The starting design is an 83-residue helical minibinder set against a bacterial protein of the nuclear transport factor 2 family, possibly a single domain of it.

Target: MTPTETVSALIERFSAGEMEAALELYADDVELSIEFGLPERFVIPDKASLVAGMKAAQEAQRDKPSRMYADIEVRDLVIHETVDPNTVIAEWTYVSRIEDASVSNRNIIVVECRDGKIVRSRDYHNDVTRAVAEGTVPKIVAAIEGMALPKDQK

Starting design: EDLDDLAEELLEEFRRRDESAFQAAFLAFLQEYEEDDDGESIDDAFDDIEDFVNDRAGDGSREFTEKLMDTLEYLLDRFFFLF

Backbone model:
Amino acid sequence: MTPTETVSALIERFSAGEMEAALELYADDVELSIEFGLPERFVIPDKASLVAGMKAAQEAQRDKPSRMYADIEVRDLVIHETVDPNTVIAEWTYVSRIEDASVSNRNIIVVECRDGKIVRSRDYHNDVTRAVAEGTVPKIVAAIEGMALPKDQK
Amino acid sequence: EDLDDLAEELLEEFRRRDESAFQAAFLAFLQEYEEDDDGESIDDAFDDIEDFVNDRAGDGSREFTEKLMDTLEYLLDRFFFLF
Repeated sequence: MTPTETVSALIERFSAGEMEAALELYADDVELSIEFGLPERFVIPDKASLVAGMKAAQEAQRDKPSRMYADIEVRDLVIHETVDPNTVIAEWTYVSRIEDASVSNRNIIVVECRDGKIVRSRDYHNDVTRAVAEGTVPKIVAAIEGMALPKDQK
Repeated sequence: EDLDDLAEELLEEFRRRDESAFQAAFLAFLQEYEEDDDGESIDDAFDDIEDFVNDRAGDGSREFTEKLMDTLEYLLDRFFFLF
């Protein structure tokens, strides 16, 4: 598969709830980073870490009466090919429902592929919209207050 | 056990406010949790971290422990963007 086809398949498999099939698209040595992490970017250094985290998160979500990513729809997918044939940029909207409300998040990922696998992904996701919809804004505040330091500590 | 060692590292790095080291320790904790496969829920594993930290945090420890645990839950929630 081309990088464009790989990223398109990734987005489609996640939206269909096919986590194992989506994870097959990552190389074992993938580096995935969540660039808008708080207080700083969150780096997942390989597939084993990604898989462990996704399984734990899925387990933690299983018993919740509502969650943002139940019934996910993909809208307005655009994949931009770049001058580097191994690197593509995708942007799309996930539309999900929490109880009776519809929540939409626009996403951007910058993906490098090698031999039909994703070896690097920089993910740009709006945590605030999701936290408001889920009632988890206090968790964002806790992460900032607990770990954030002025960069010019003296 | 390895999980206890990782809970201690989480506590130390949180005190130091070393964000990348704390994140790395949390990822290591999640991998050990997956490998143990002893039927313990992730919620039970987080309760074990909380108990470990409470035993060692000292005066004023409840607010400190709550912030540490809320930060772990925040980091775990980051994986939701993939669904």

The binder's fourth helix lays Leu75, Leu76 and Phe79 through Leu82 against a largely hydrophobic surface that includes the target's Phe42, Met54 and Ala57, while its Tyr74 and Arg78 meet target Asp127. The second helix runs past target Phe42 and Ser49, and binder Phe14 and Phe22 touch target Met147. All structures and binding effects here are predictions, not experimental findings. Each variant is compared with the baseline, the best design so far.

What happens with Q23V and F83W?

Result: Computed binding goes down. Binder Val23 still touches target Phe42, but binder Leu27 and Phe79 lose it. Trp83 keeps target Met54 and trades Met19 for Phe14 and Tyr26. The looser fit around Phe42 may be the cost.

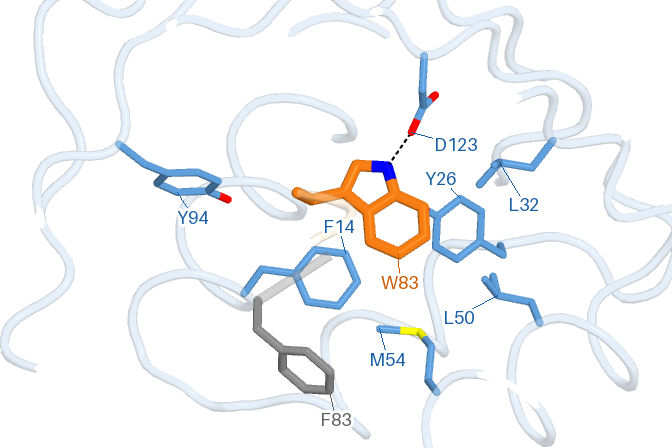
F83W near target Phe14, Tyr26 and Met54, with the old binder laid onto the new pose (old side chain gray, new one orange, target residues blue). These views use one predicted model apiece and draw its polar contacts as dashes; a bond that most other predictions lack is treated as absent in the text.

How do E19D, L76E and F79D fare together?

Result: Computed binding falls steeply, and the variant cannot be placed reliably. In the baseline, binder Leu76 covers target Ala56 and Ala57, and Phe79 sits among target Phe42, Ile44, Leu50, Gly53 and Met54. Carboxylates probably suit neither greasy site.

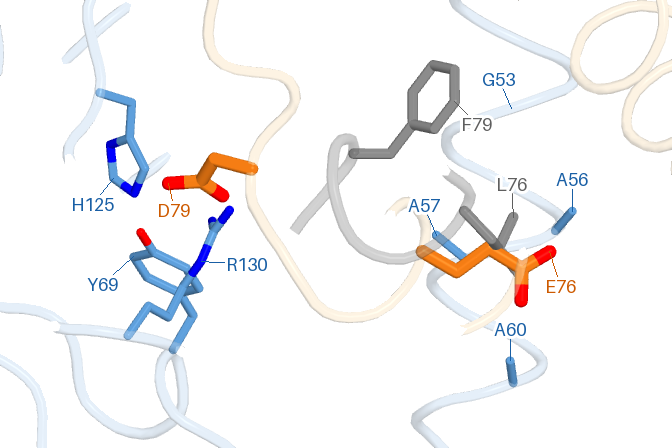
F79D and L76E, laid onto the baseline pose, near target Gly53, Ala56 and Ala57.

What about F22Y, L76Q and F83Y?

Result: There is a large drop in computed binding, with no dependable pose. Each change puts a polar group where the binder met nonpolar target residues: Met147, Ala56 and Ala57, and Met19 and Met54, respectively. Burying such groups may be costly.

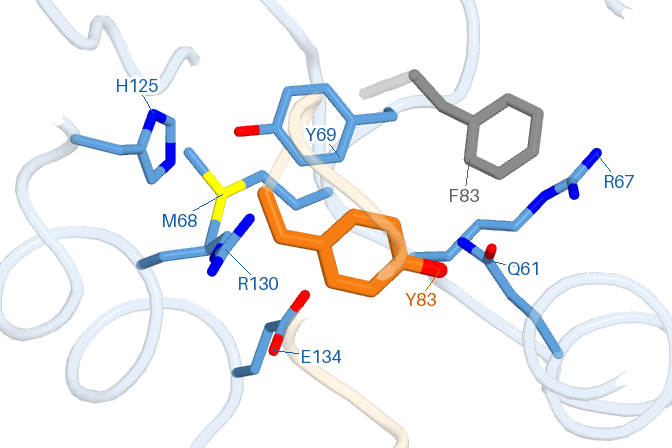
F83Y, laid onto the baseline pose, near target Met68, Tyr69 and His125.

What does Q23V do alongside L76F?

Result: Computed binding declines. The larger Phe76 adds target Ala60, but binder Glu34 loses its salt bridge to target Lys55 and approaches the like-charged Glu59. As in the earlier Val23 variant, binder Leu27 leaves target Phe42, which casts suspicion on the shared change.

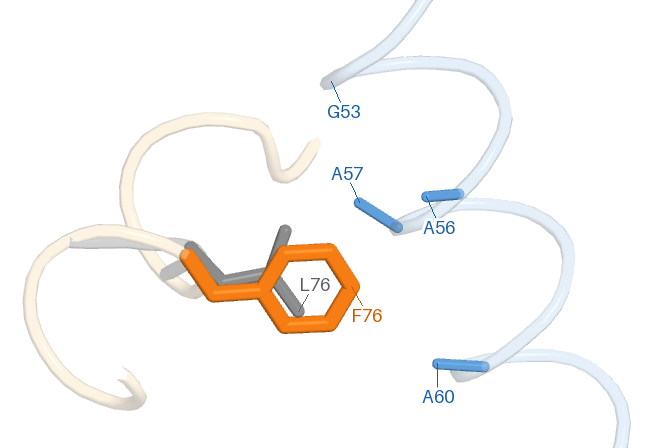
L76F beside target Ala56, Ala57 and Ala60.

How does the design respond to F22Q and R78L?

Result: Computed binding goes down sharply. Gln22 does not hold target Met147 as the phenylalanine did. Leu78 keeps target Ile34 and Phe42 but cannot make arginine's salt bridge to Asp127. Either loss could matter.

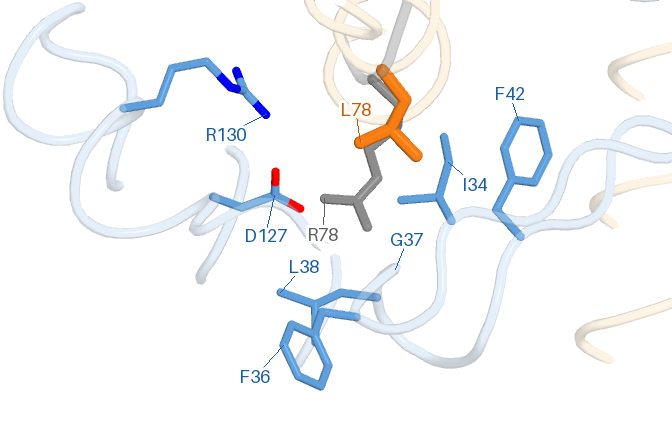
R78L among target Ile34, Phe42 and Asp127.

What follows from F14I, R17H and F79V?

Result: Computed binding ends up far lower. His17 gains hydrogen bonds to the target backbone at Met147, Leu149 and Lys151, but Ile14 loses target Gly146, and Val79 no longer reaches target Leu50, Gly53 or Met54. The new bonds seem not to repay the lost aromatic bulk.

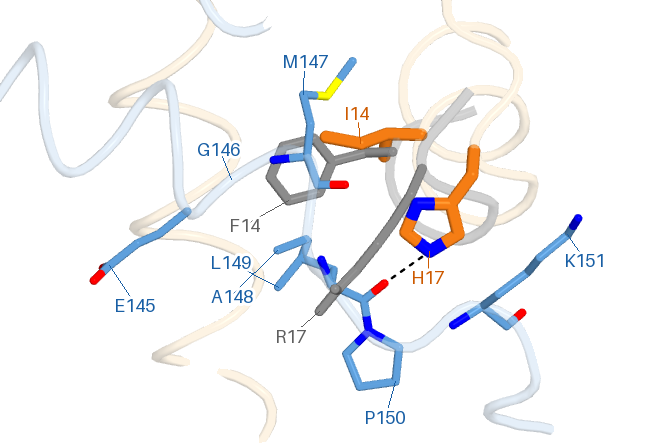
R17H and F14I along the target segment from Glu145 to Lys151.

What if S41A is paired with F83W?

Result: Computed binding is about the same. Binder position 41 only grazes the target either way. Trp83 now rests against target Tyr69, unlike before, suggesting a mobile chain end. Since tryptophan is tolerated here, Q23V becomes the likelier cause of the first variant's decline.

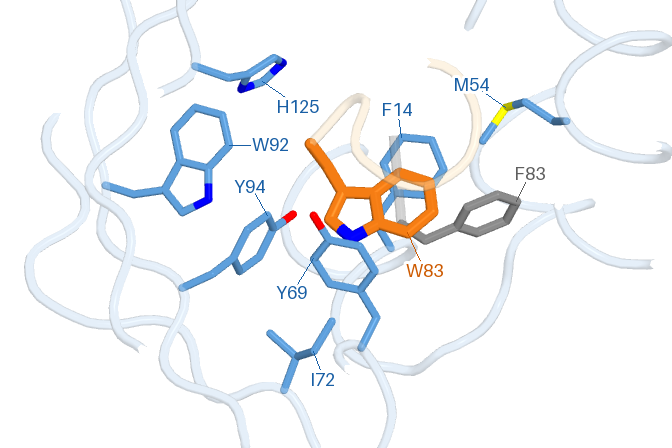
F83W near target Met54 and Tyr69, with the old binder laid onto the new pose.

Where do L30F, Y33A and F79V lead?

Result: Computed binding drops a long way, and the modelled pose is uncertain. Ala33 cannot make tyrosine's hydrogen bond to target Glu59, Phe30 adds bulk near target Ala52, and valine again shrinks binder position 79. Their effects cannot be separated.

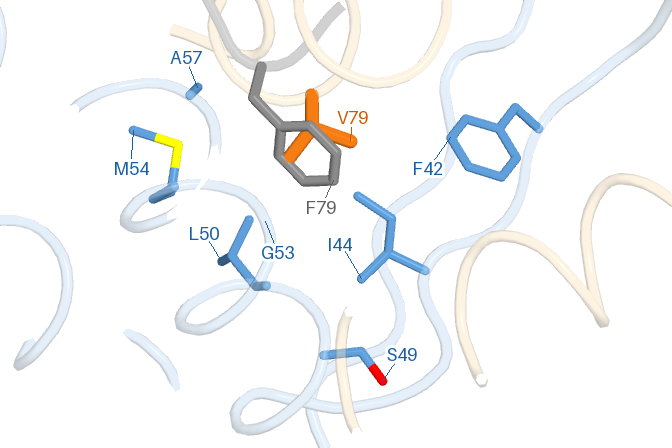
F79V with target Phe42, Ile44, Leu50 and Met54.

What is the effect of E19D, L27G and F80I?

Result: A steep fall in computed binding. Asp19 stays near target Glu40, so that repulsion remains, and Ile80 trades target Tyr69 for Gln58. Gly27 gives up target Phe42 and Pro45, and glycine may also destabilize the binder's helix.

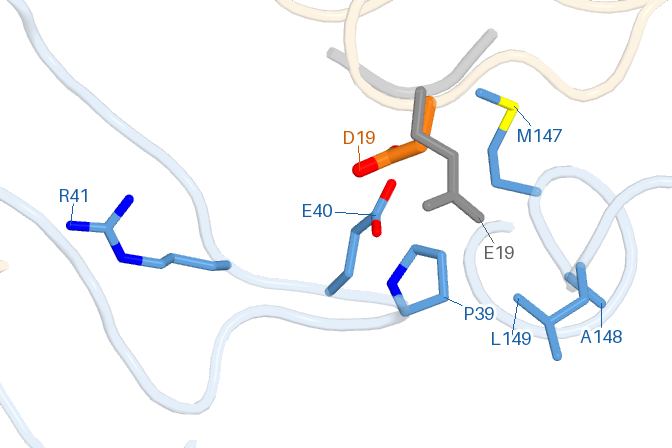
E19D beside target Pro39, Glu40 and Met147.

How do Y74I and F80L compare with the baseline?

Result: Computed binding hardly moves. Ile74 loses tyrosine's hydrogen bonds to target Asp127 and the Leu38 backbone, though binder Arg78 takes over the latter, perhaps compensating. Leu80 keeps target Ala57 and Gln61, so a ring seems optional there.

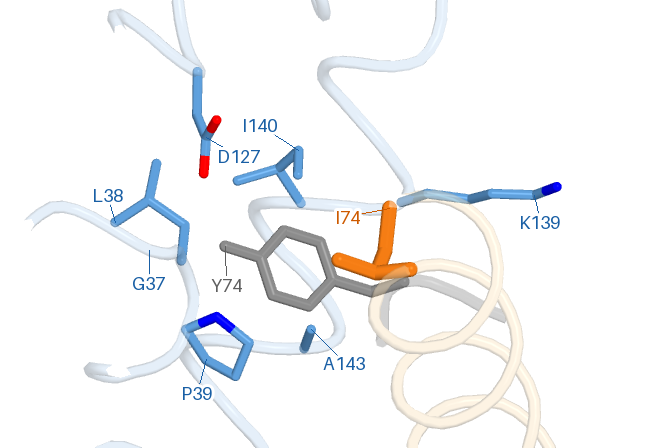
Y74I among target Leu38, Asp127, Lys139 and Ile140.

What comes of E73N, F79W and L82D?

Result: Computed binding goes down heavily. Trp79 loses target Ile44, Leu50, Gly53 and Met54, perhaps being too large for the site. Asp82 leaves target Met54 and pairs with Arg130, close to the like-charged Asp127. Salt bridges from binder positions 73 and 78 to target Lys139 and Asp127 disappear.

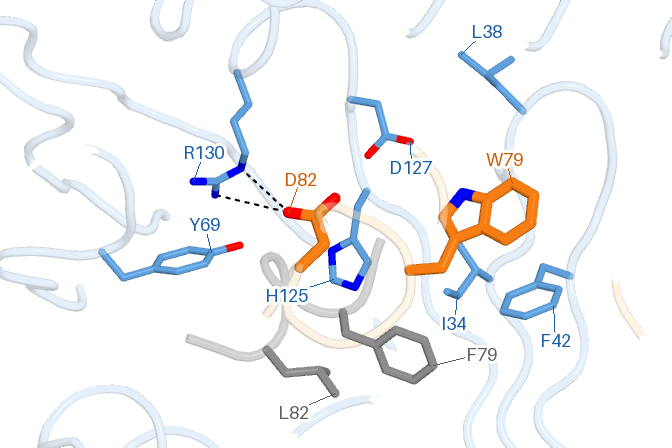
F79W and L82D near target Phe42, His125, Asp127 and Arg130.

What happens with R17K, Q31R and F83H?

Result: Computed binding goes up, and all three changes enter the baseline. Lys17 keeps target Leu149, while Arg31 retains the hydrogen bond to target Ser49 and adds Ala48. His83 moves from the target's methionines to its Phe14 and Ile109, hydrogen bonding to Tyr26, Asp123 and, through its own backbone, Tyr94. A polar ring plausibly suits this mixed pocket, but no variant isolates it.

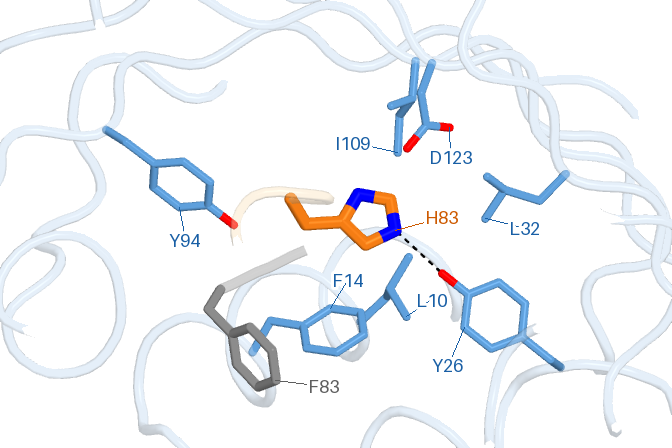
F83H among target Phe14, Tyr26, Tyr94 and Asp123, with the old binder laid onto the new pose.

How do E19V and D70L fare?

Result: Computed binding rises, and both changes are carried forward. Val19 keeps target Pro39, Glu40 and Met147 without bringing a negative charge near Glu40. Leu70 extends its contact from target Ala142 to Pro138 and Lys139, and binder Lys67 joins in at target Ala142 and Glu145. Less repulsion and more nonpolar contact could both contribute.

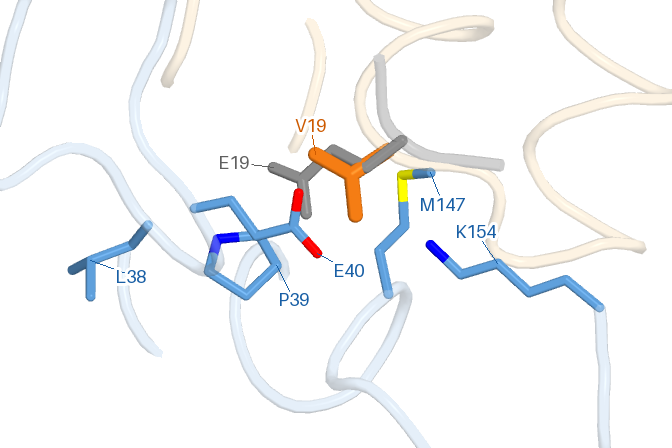
E19V beside target Pro39, Glu40 and Met147.

What about E13A and S41T?

Result: Computed binding stays level. Binder Glu13 only brushed target Met147, and Thr41 skims target Glu59 as serine did. Both positions appear peripheral.

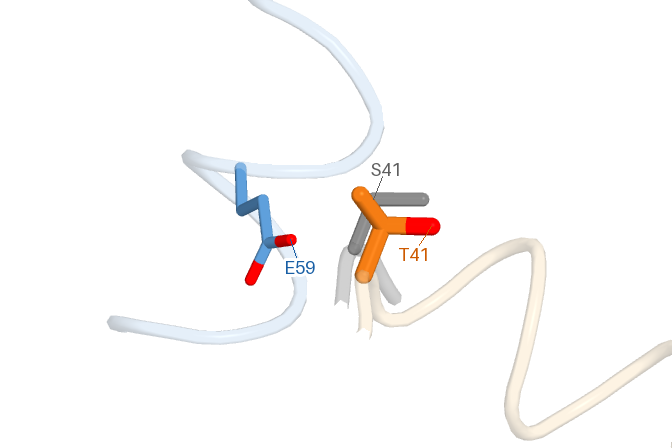
S41T near target Glu59.

What do F14Y, K17R and F81E do?

Result: There is little change in computed binding. Tyr14 preserves the contacts with target Gly146 and Met147, and Arg17 keeps Met147 but loses Pro150. Glu81 gives up target Met68 and Tyr69 and nears the acidic Asp127 and Glu134. A new salt bridge from binder Asp43 to target Lys64 may offset this.

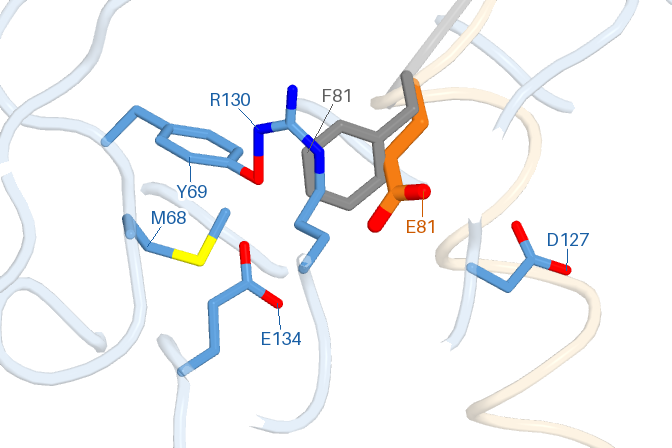
F81E among target Tyr69, Asp127, Arg130 and Glu134.

How does the design take L27V, E73L and F81R?

Result: Computed binding holds steady. Val27 retains target Phe42, Leu73 touches target Lys139 without the salt bridge, and Arg81 lies against target Tyr69 and Ile72. Binder Arg31 gains a salt bridge to target Asp46. Position 81 has now accepted either charge.

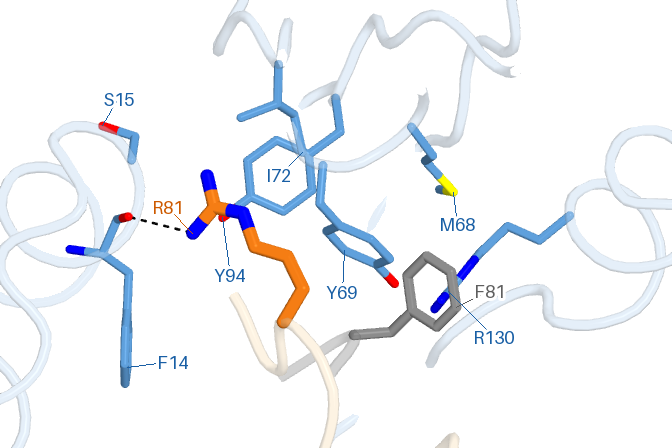
F81R near target Met68, Tyr69 and Ile72.

What follows from Q23F and L30V?

Result: Computed binding goes down. Phe23 spreads over target Phe42, Val43 and Ile44 but loses glutamine's hydrogen bond to the Arg41 backbone. Val30 keeps target Ala52. As with Val23, binder Leu27 leaves target Phe42, hinting that glutamine helps seat this helix.

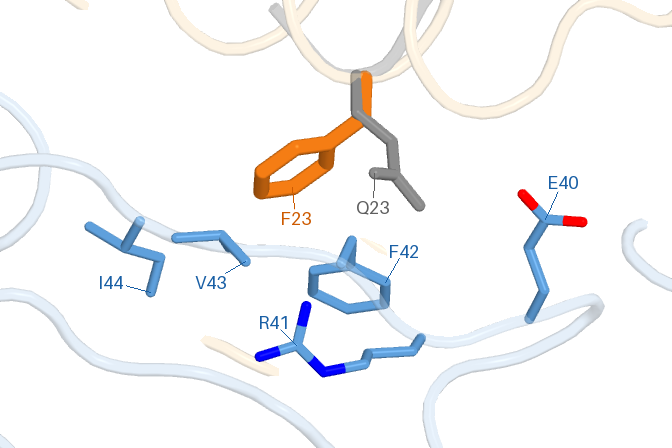
Q23F along target Arg41, Phe42, Val43 and Ile44.

What is the effect of L75Y and F80Y?

Result: Computed binding is essentially unchanged. Tyr75 keeps target Phe42, adds Met147 and hydrogen bonds to the Leu38 backbone, while Tyr80 adds target Ser66. The contacts do not explain why these additions bring no gain.

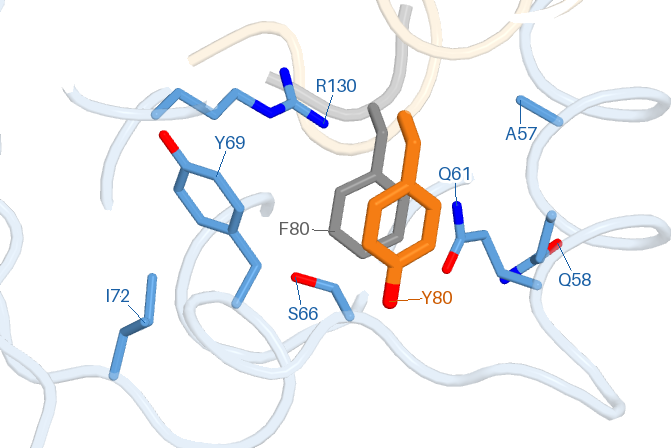
F80Y among target Ala57, Gln61, Ser66 and Tyr69.

And what does F80Y do with L27V?

Result: Computed binding remains much the same. Val27 trades target Ser49 for Pro45 and keeps Phe42. Tyr80 exchanges target Tyr69 for Gln58, and its backbone bonds to target Arg130. Binder Gln23 shifts its hydrogen bond from the backbone of target Arg41 to that of Glu40, so contacts mostly seem to rearrange.

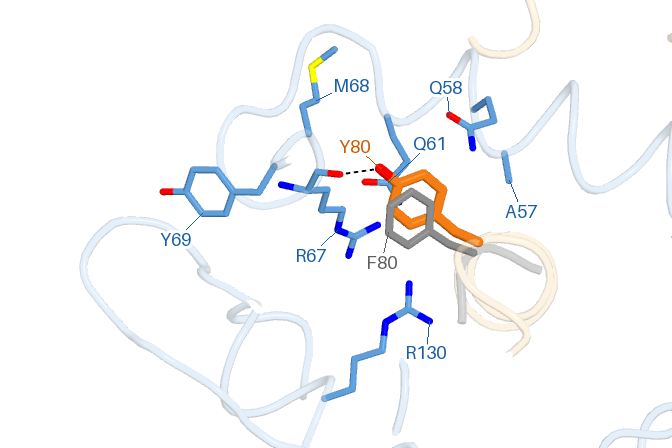
F80Y among target Ala57, Gln58, Gln61 and Arg130.

The best design carries R17K, E19V, Q31R, D70L and F83H. Its computed binding is far above that of the start, and its interface is predicted with confidence.

Final design: EDLDDLAEELLEEFRRKDVSAFQAAFLAFLREYEEDDDGESIDDAFDDIEDFVNDRAGDGSREFTEKLMLTLEYLLDRFFFLH

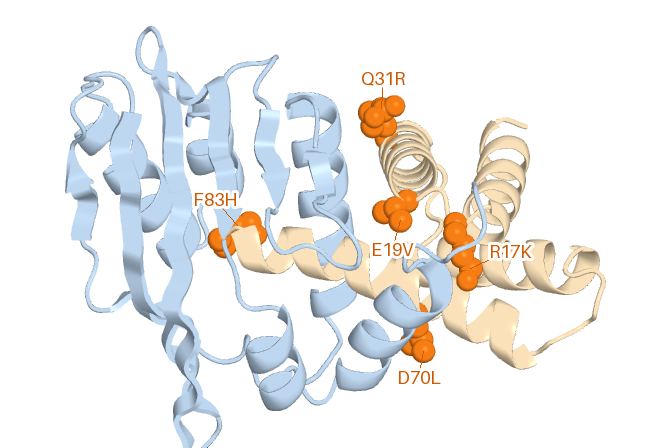
The final complex, with the target pale blue, the binder pale orange and side chains that differ from the start as orange spheres.

The predictions favor a hydrophobic core on the binder's fourth helix: Phe79 against target Phe42, Ile44, Leu50 and Met54, Leu76 over target Ala56 and Ala57, and Leu82 at target Met54, with Arg78 paired to target Asp127. They also favor keeping binder Phe22 at target Met147, Gln23 beside target Phe42, and leucine or valine at position 27. The gains come with uncharged, nonpolar residues at binder positions 19 and 70, and with His83 alongside Lys17 and Arg31. Binder positions 13, 41, 74, 80 and 81 look more forgiving.

The predictions disfavor variants that resize binder Phe79, put polar or acidic groups at 22, 76, 79 or 82, make 23 hydrophobic, or place glycine at 27. Because changes always come in groups, each single-position preference remains an inference.